The target was subunit 1 of molybdopterin converting factor from a Gammaproteobacteria bacterium, a small sulfur carrier in molybdenum cofactor biosynthesis.

Target sequence: MITVLYFASIREHMGRGEDRLEAARDLTTVAALIRHLSETDSSFNELSQSPNPPLISVNQIFAESSSPITDGDEVGFFPPMTGG

The starting minibinder, 93 residues long: SPENQAAARALVDRIAAALRRVDGDTYEVELAAEDDEAALYFLYPRSDPGAPPPVVYLDFDPADEDGDLPPPRAVLGDRQSVIDLIRAGKLDQ

Computed backbone of the complex, before any changes:
Amino acid sequence: MITVLYFASIREHMGRGEDRLEAARDLTTVAALIRHLSETDSSFNELSQSPNPPLISVNQIFAESSSPITDGDEVGFFPPMTGG
Amino acid sequence: SPENQAAARALVDRIAAALRRVDGDTYEVELAAEDDEAALYFLYPRSDPGAPPPVVYLDFDPADEDGDLPPPRAVLGDRQSVIDLIRAGKLDQ
């Protein structure tokens, strides 16, 4: 399972603080995860189309969309602090 | 809430102290941004204040159904991923 965490105003936008996803062969980077969430959740899709996209973490460390992910990872999404 | 802000500062101060134990530098704590849901701190190394500082982002979860505030959760960035989560002791997870 991959755990997705939504922090701060992203939690409020999503209406929940967490999702759990089955790990899959095609979910090997944060970018792939973002595409999957955007395709399956309209609230997340709105975030991904924002001019101020969310910041990313993997296992409590700031990360980038190119960062790899694997089974058991936690991927967090945060608002940009300067953009609100 | 003042309780969240105090907890966040205490956690950041512990991280700065842990860094000093690891590399011997004094880190100046700066609150860069804050709202009701999160705080962002930079830790500037005194020996090289032009270096990119470690960053600590703290998330303030809402109170639970009983009104209890959970502790802030930290996400950290660089200075070698806060010296490898302080040498694998894993900062107050």

The site on the target combined nonpolar side chains (F7, I61, F62, F78 and M81) with the polar S57 and Q60 and a helical stretch carrying S9, R11 and E12. Every structure and every effect on binding described here was computed by a predictive model, and none was measured. Each trial was made on the best design at that point, called the parent sequence, and compared with it.

## Trial 1: D59->N + V75->H

Binder D59 formed a salt bridge with target R11, hydrogen bonded to the A8 backbone and touched F7. Binder V75 lay against target S57, Q60, I61, F62 and F78. The pair was predicted to be roughly neutral, and the parent sequence stayed.

N59 lost both polar links and rested on target F7 and F78, while H75 hydrogen bonded to target S57 and touched F7, F62 and F78. New hydrogen bonds also appeared elsewhere, so gains may have offset losses.

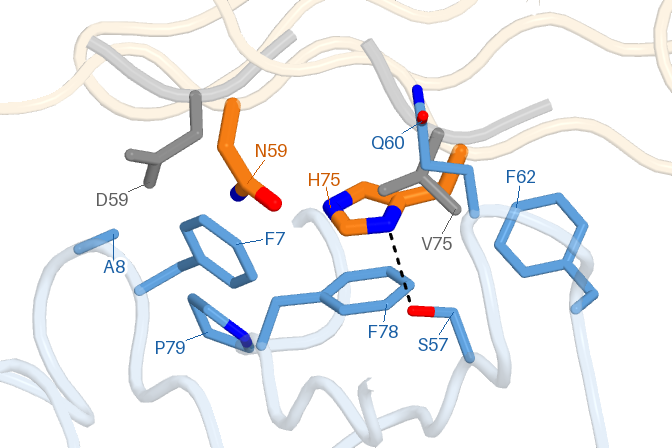
D59->N + V75->H near target F7, A8, S57, F62 and F78, with old side chains in gray, new ones in orange and target residues in blue. Throughout, dashed lines are the polar contacts of just the one model drawn; the discussion ignores those that don't recur across predictions.

## Trial 2: Y57->L

Y57, on the binder's third strand, contacted target F62, F78 and M81. Applied to this binder, Y57->L was predicted to be detrimental and was dropped. The variant could not be placed reliably on the target. Leucine is hydrophobic too, but probably lacked the reach and flat face needed to span those side chains.

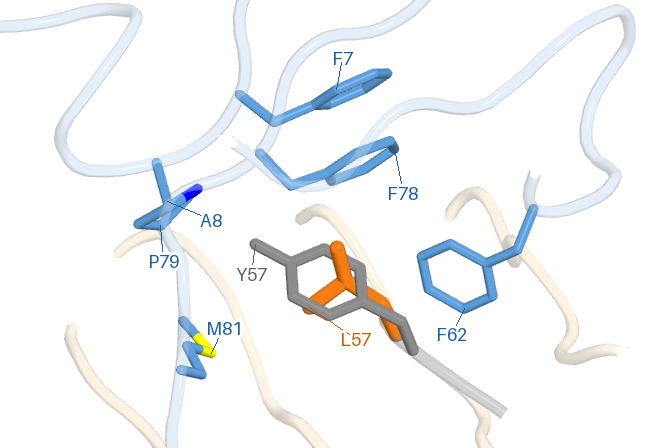
Y57->L with target F7, F62, F78 and M81.

## Trial 3: D61->P

Binder loop residue D61 made a salt bridge with target R11. Once D61->P was made, the modelled interaction was greatly strengthened, and the variant became the parent sequence.

P61 only grazed target R11, and binder V75 lost its contact with target Q60, so the contacts did not explain the gain. Proline restricts the backbone and may have held the loop in a shape suited to binding, which can be worth more than an exposed salt bridge.

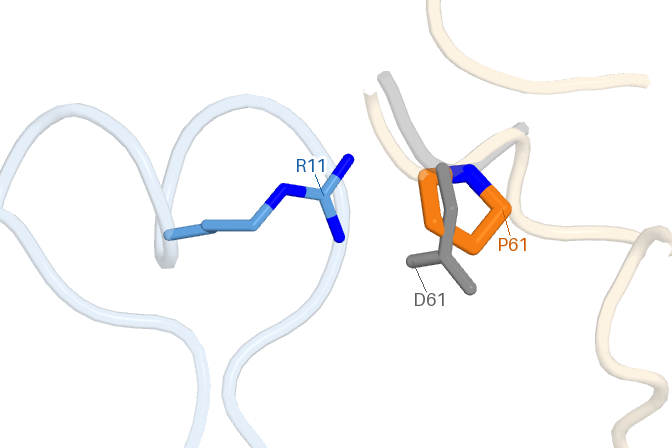
D61->P beside target R11.

## Trial 4: R73->E

R73, on the binder's fourth strand, leaned on target F7 and sat near the like-charged target R11. Adding R73->E was expected to make binding much weaker, so arginine stayed.

No dependable binding arrangement emerged, although the charge reversal looked attractive on paper. Arginine's packing against the aromatic ring may have mattered more than the repulsion, or another carboxylate may have been unwelcome on an already acidic binder.

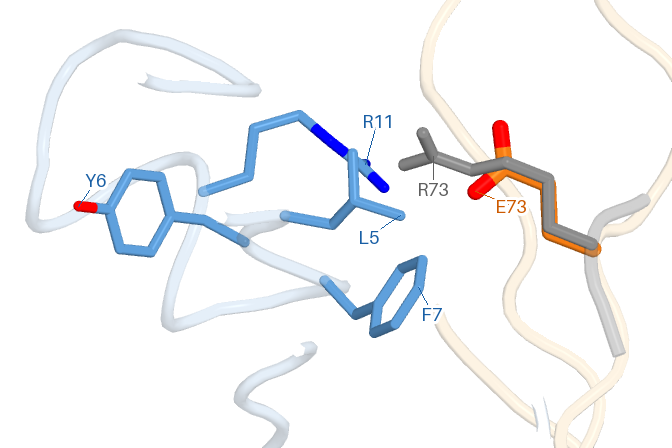
R73->E with target L5, Y6, F7 and R11.

## Trial 5: A74->L

Binder A74, next along that strand, hydrogen bonded to target Q60 through its backbone. The prediction classed A74->L as affinity-reducing, and it was not kept. L74 was left with only marginal contact to Q60. A backbone bond needs no particular side chain, but the extra bulk may have shifted the strand out of position.

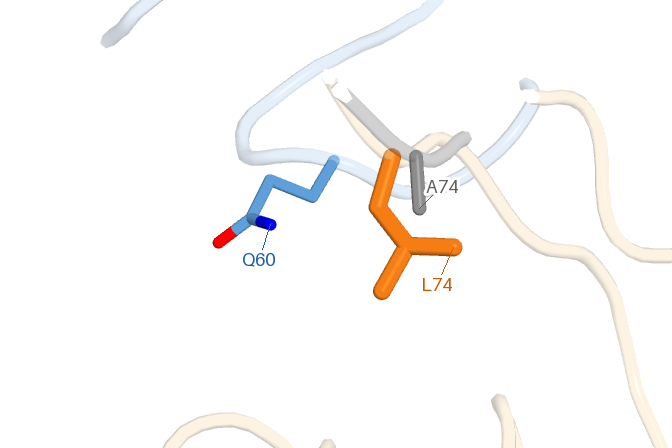
A74->L next to target Q60.

## Trial 6: V55->E

V55, on the binder's third strand, rested against target F62. Carrying V55->E, the binder formed a stronger predicted interaction than the parent sequence did, and the edit was carried forward.

E55 still lay on F62, and no new salt bridge or hydrogen bond accounted for the gain. One possibility is that its methylene groups preserved the packing while its carboxylate suited a partly solvent-exposed position.

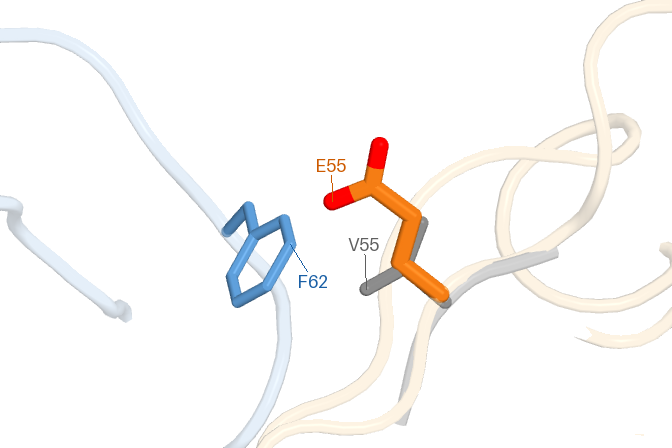
V55->E alongside target F62.

## Trial 7: L40->V

Binder L40, on the second strand, touched target M81. By the prediction, L40->V was probably a neutral change, and leucine was retained. V40 still reached M81, which suggested that either aliphatic side chain could serve against the flexible methionine.

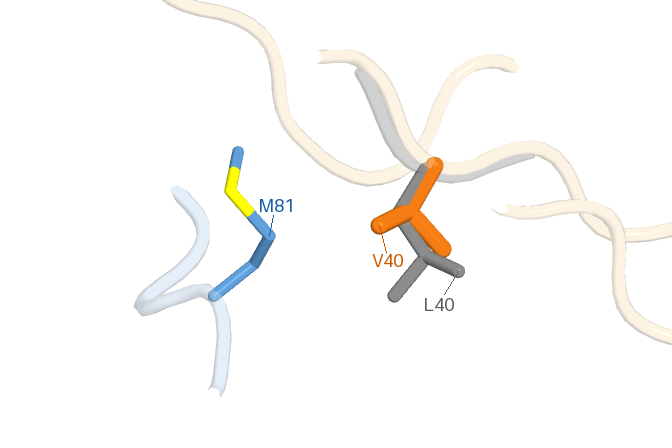
L40->V near target M81.

## Trial 8: F60->D

Binder loop residue F60 used its backbone to hydrogen bond with target R11. In this binder, F60->D was predicted to be highly detrimental and was discarded.

The model found no convincing placement for the variant. Aspartate has the same backbone groups, so the cause was probably indirect: the ring may have supported the loop, or a new charge beside binder D59 may have distorted it.

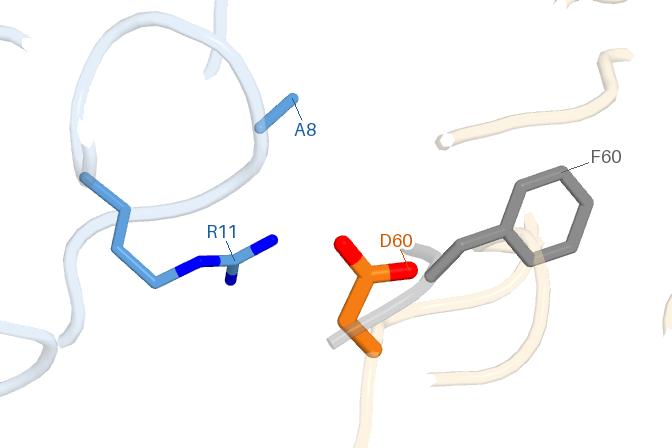
F60->D, with the variant laid onto the parent sequence's pose, near target A8 and R11.

## Trial 9: E55->L

Binder E55 had lain against target F62 since trial 6. With E55->L in place, the computed interaction was undermined, so glutamate remained.

L55 also contacted F62, but binder A33 lost touch with target M81. Glutamate had now outranked both valine and leucine, which suggested that polarity suited this position despite its aromatic neighbor.

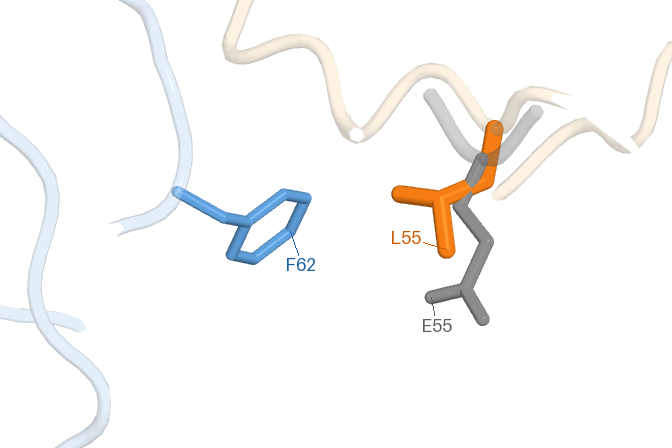
E55->L beside target F62.

## Trial 10: Y57->M + P62->Q

In the parent sequence, Y57 touched target F7, F62, F78 and M81, and loop residue P62 lay against target R11. Adding both edits was expected to weaken binding sharply, and neither was kept.

The complex was too uncertain to read contacts from, and the loss could not be assigned to either edit. Removing the aromatic ring was a plausible contributor given trial 2, though losing proline may also have loosened the loop.

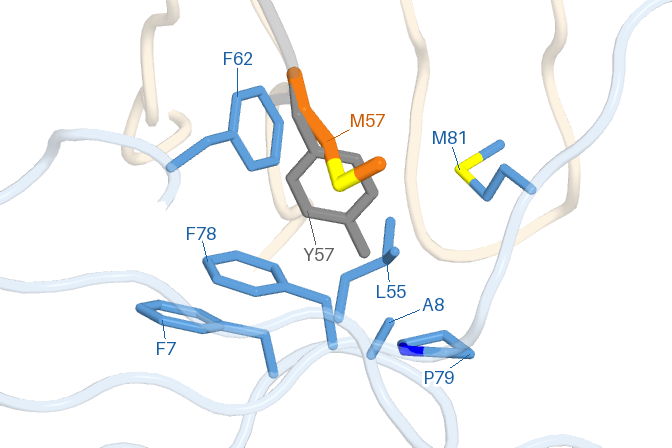
Y57->M among target F7, F62, F78 and M81.

## Trial 11: L76->R

L76, on the binder's fourth strand, made backbone-to-backbone hydrogen bonds with target Q60 and F62. L76->R came out as affinity-reducing in the model and was set aside.

R76 kept those bonds and added another to Q60. Binder V75 regained contact with target Q60, while binder Y57 lost target F7. Leucine may have helped seat the strand through nonpolar packing, in a way that an extra hydrogen bond could not replace.

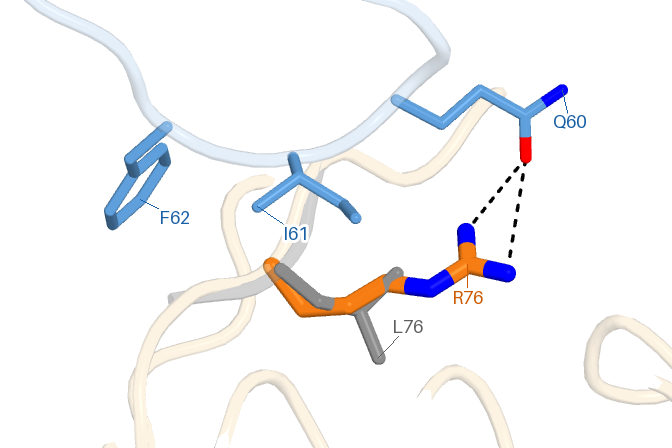
L76->R with target Q60, I61 and F62.

## Trial 12: A32->V + L85->W

Binder A32, on the first strand, only brushed target G83, and binder loop residue L85 contacted target I61. With both edits, the binder formed a stronger predicted interaction, and this became the parent sequence.

V32 remained peripheral. W85 covered target Q60 and I61 and hydrogen bonded to Q60, although binder V75 lost its contact with target I61. The indole, offering a broad face and a hydrogen bond donor, was a plausible source of the gain, but neither edit was tested alone.

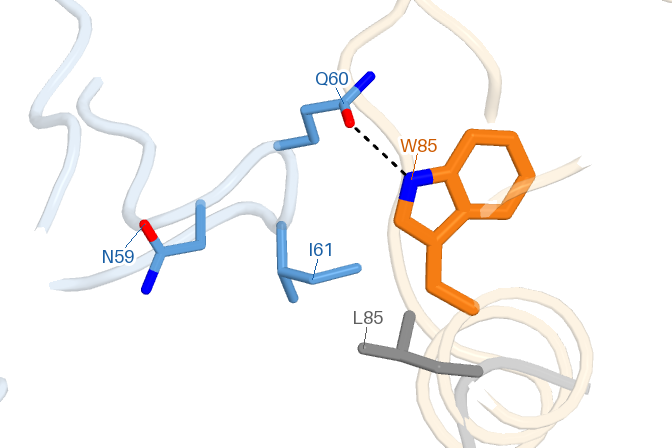
L85->W near target N59, Q60 and I61.

## Trial 13: E34->V

E34, on the binder's first strand, had only a glancing contact with target M81. The prediction marked E34->V as probably a much worse binder, and it was rejected.

No trustworthy complex was obtained, and so slight a contact did not explain the drop. The acidic side chain may have helped maintain the local shape of the binder near target M81.

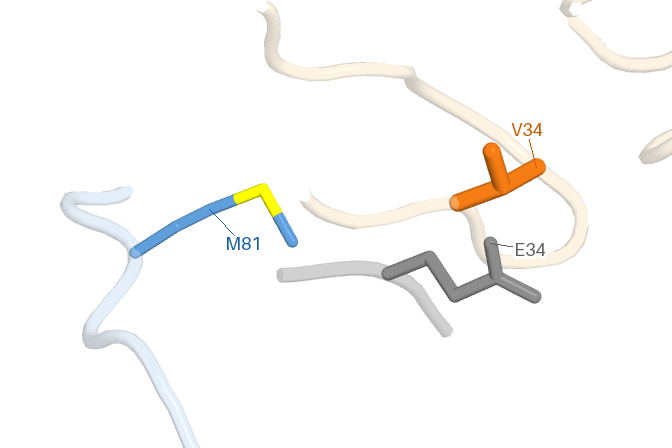
E34->V, superimposed on the parent sequence's pose, with target M81.

## Trial 14: L76->N

Binder L76 still paired its backbone with those of target Q60 and F62. Applied here, L76->N was predicted to be very harmful to binding, and leucine stayed.

The variant had no well-defined position on the target. Both polar replacements had now fared worse, consistent with a packing role for leucine. Asparagine's low preference for strands may have added to the cost.

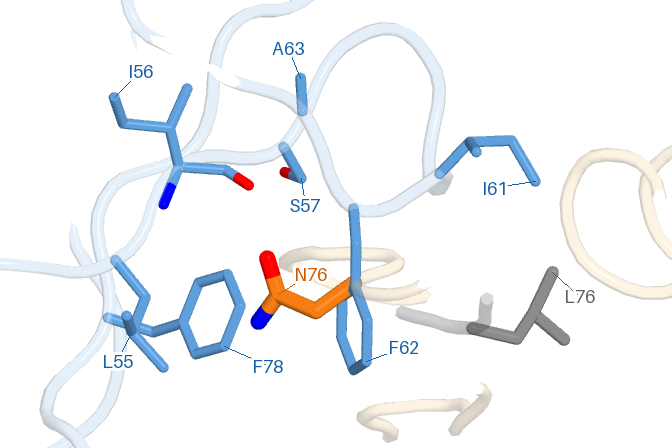
L76->N, overlaid on the parent sequence's pose, near target S57, I61, F62 and F78.

## Trial 15: E34->L + W85->S

Binder E34 scarcely reached target M81, whereas binder W85 lay across target Q60 and I61 and hydrogen bonded to Q60. Once both edits were made, the modelled interaction was severely undermined, and the parent sequence stood.

There was no reliable structure to inspect. Serine could hardly cover the same surface as tryptophan, but a hydrophobic residue at binder position 34 had already been costly alone, so either edit or both could have been responsible.

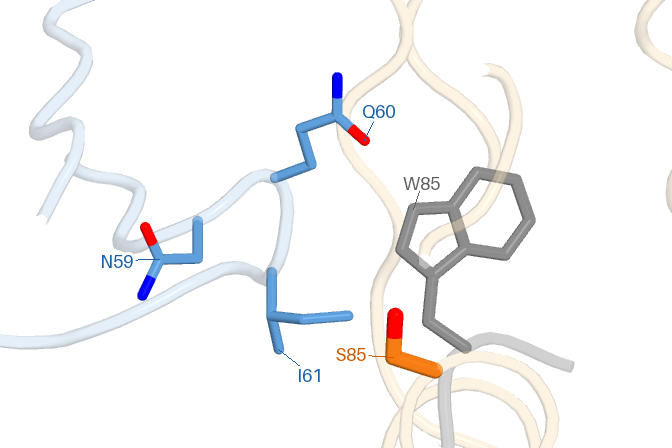
W85->S with target N59, Q60 and I61.

## Trial 16: V32->H + D35->Y

Both residues sat on the binder's first strand, V32 just reaching target G83 and D35 just reaching target M81. Adding this pair was expected to make binding far weaker, and it was not carried forward.

H32 and Y35 only skimmed target G83 and T82, respectively. Meanwhile, binder A33 and A38 came away from target M81, and binder E55 from target F62. The larger side chains, or the lost charge, may have displaced this edge of the binder.

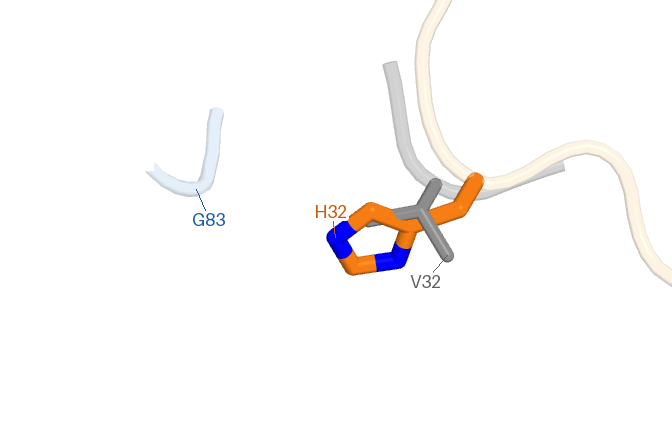
V32->H near target G83.

## Trial 17: P62->W

Binder P62 rested on target R11 from the loop after the third strand. P62->W was classed as strongly affinity-reducing in the prediction, so proline was kept.

W62 touched both target R11 and E12, but binder W85 lost its contact with target I61. Swapping a compact, rigid residue for a bulky one probably altered the loop and the way the binder sat, despite the added local contact.

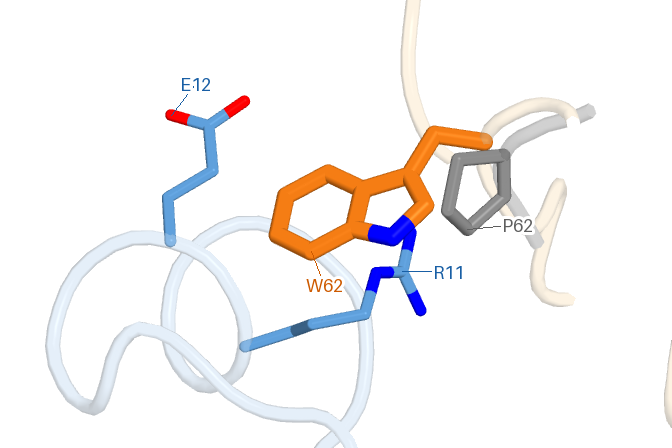
P62->W beside target R11 and E12.

## Trial 18: E34->D

Binder E34 still lay at the fringe of target M81. Carrying E34->D, the binder formed a predicted interaction that about matched that of the parent sequence, which was retained.

D34 made similarly little contact. Set against the valine result, this suggested that negative charge or polarity mattered more here than side chain length.

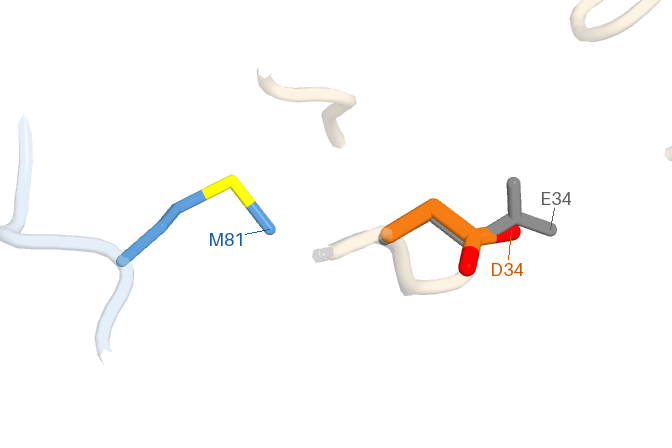
E34->D next to target M81.

## Trial 19: A38->Y

A38, on the binder's second strand, sat against target M81. According to the model, A38->Y probably gave a much poorer binder, and alanine stayed.

Y38 still touched M81, but binder A33, E55 and Y57 lost their contacts with target M81, F62 and F7, respectively. The ring probably acted as a wedge where a methyl group had fitted.

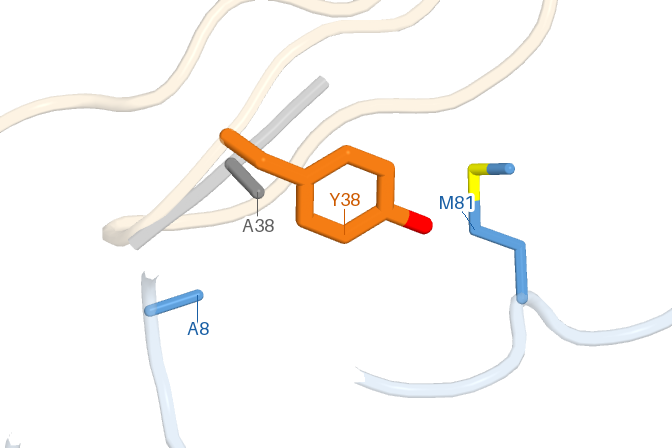
A38->Y with target A8 and M81.

## The final design and what the target wants

The best design overall came from trial 12. It carried A32->V + V55->E + D61->P + L85->W, ranked far above the start in predicted binding and had a confidently modelled interface.

Final sequence: SPENQAAARALVDRIAAALRRVDGDTYEVELVAEDDEAALYFLYPRSDPGAPPPEVYLDFPPADEDGDLPPPRAVLGDRQSVIDWIRAGKLDQ

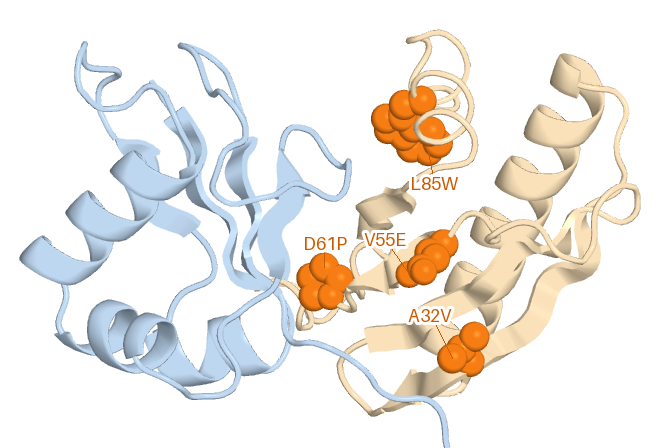
The whole final complex, with the target in pale blue, the binder in pale orange and the side chains that differ from the start as orange spheres.

The predictions favored a nonpolar center, with the ring of binder Y57 spanning target F7, F62, F78 and M81, V75 alongside it, and R73 lying on target F7. Around target M81 they favored compact side chains, as at binder A33 and A38, with leucine or valine at 40. The binder's fourth strand bonded to target Q60 and F62 through its backbone and did best with alanine at 74 and leucine at 76. Binder W85, favored together with V32, extended the interface over target Q60 and I61.

Facing target R11, the preferred binder loop held F60, P61 and P62. Binder D59 supplied a salt bridge there, although its loss was tolerated alongside V75->H. The predictions also favored glutamate at binder position 55 and either acidic residue at 34.

They disfavored added bulk at binder positions 38, 62 and 74, the H32 and Y35 pair, aliphatic replacements at 34, 55 and 57, polar residues at 76, and acidic ones at 60 and 73. Several variants that gained a local contact lost packing elsewhere and ranked lower, so the predictions favored side chains that suited the fit of the whole binder.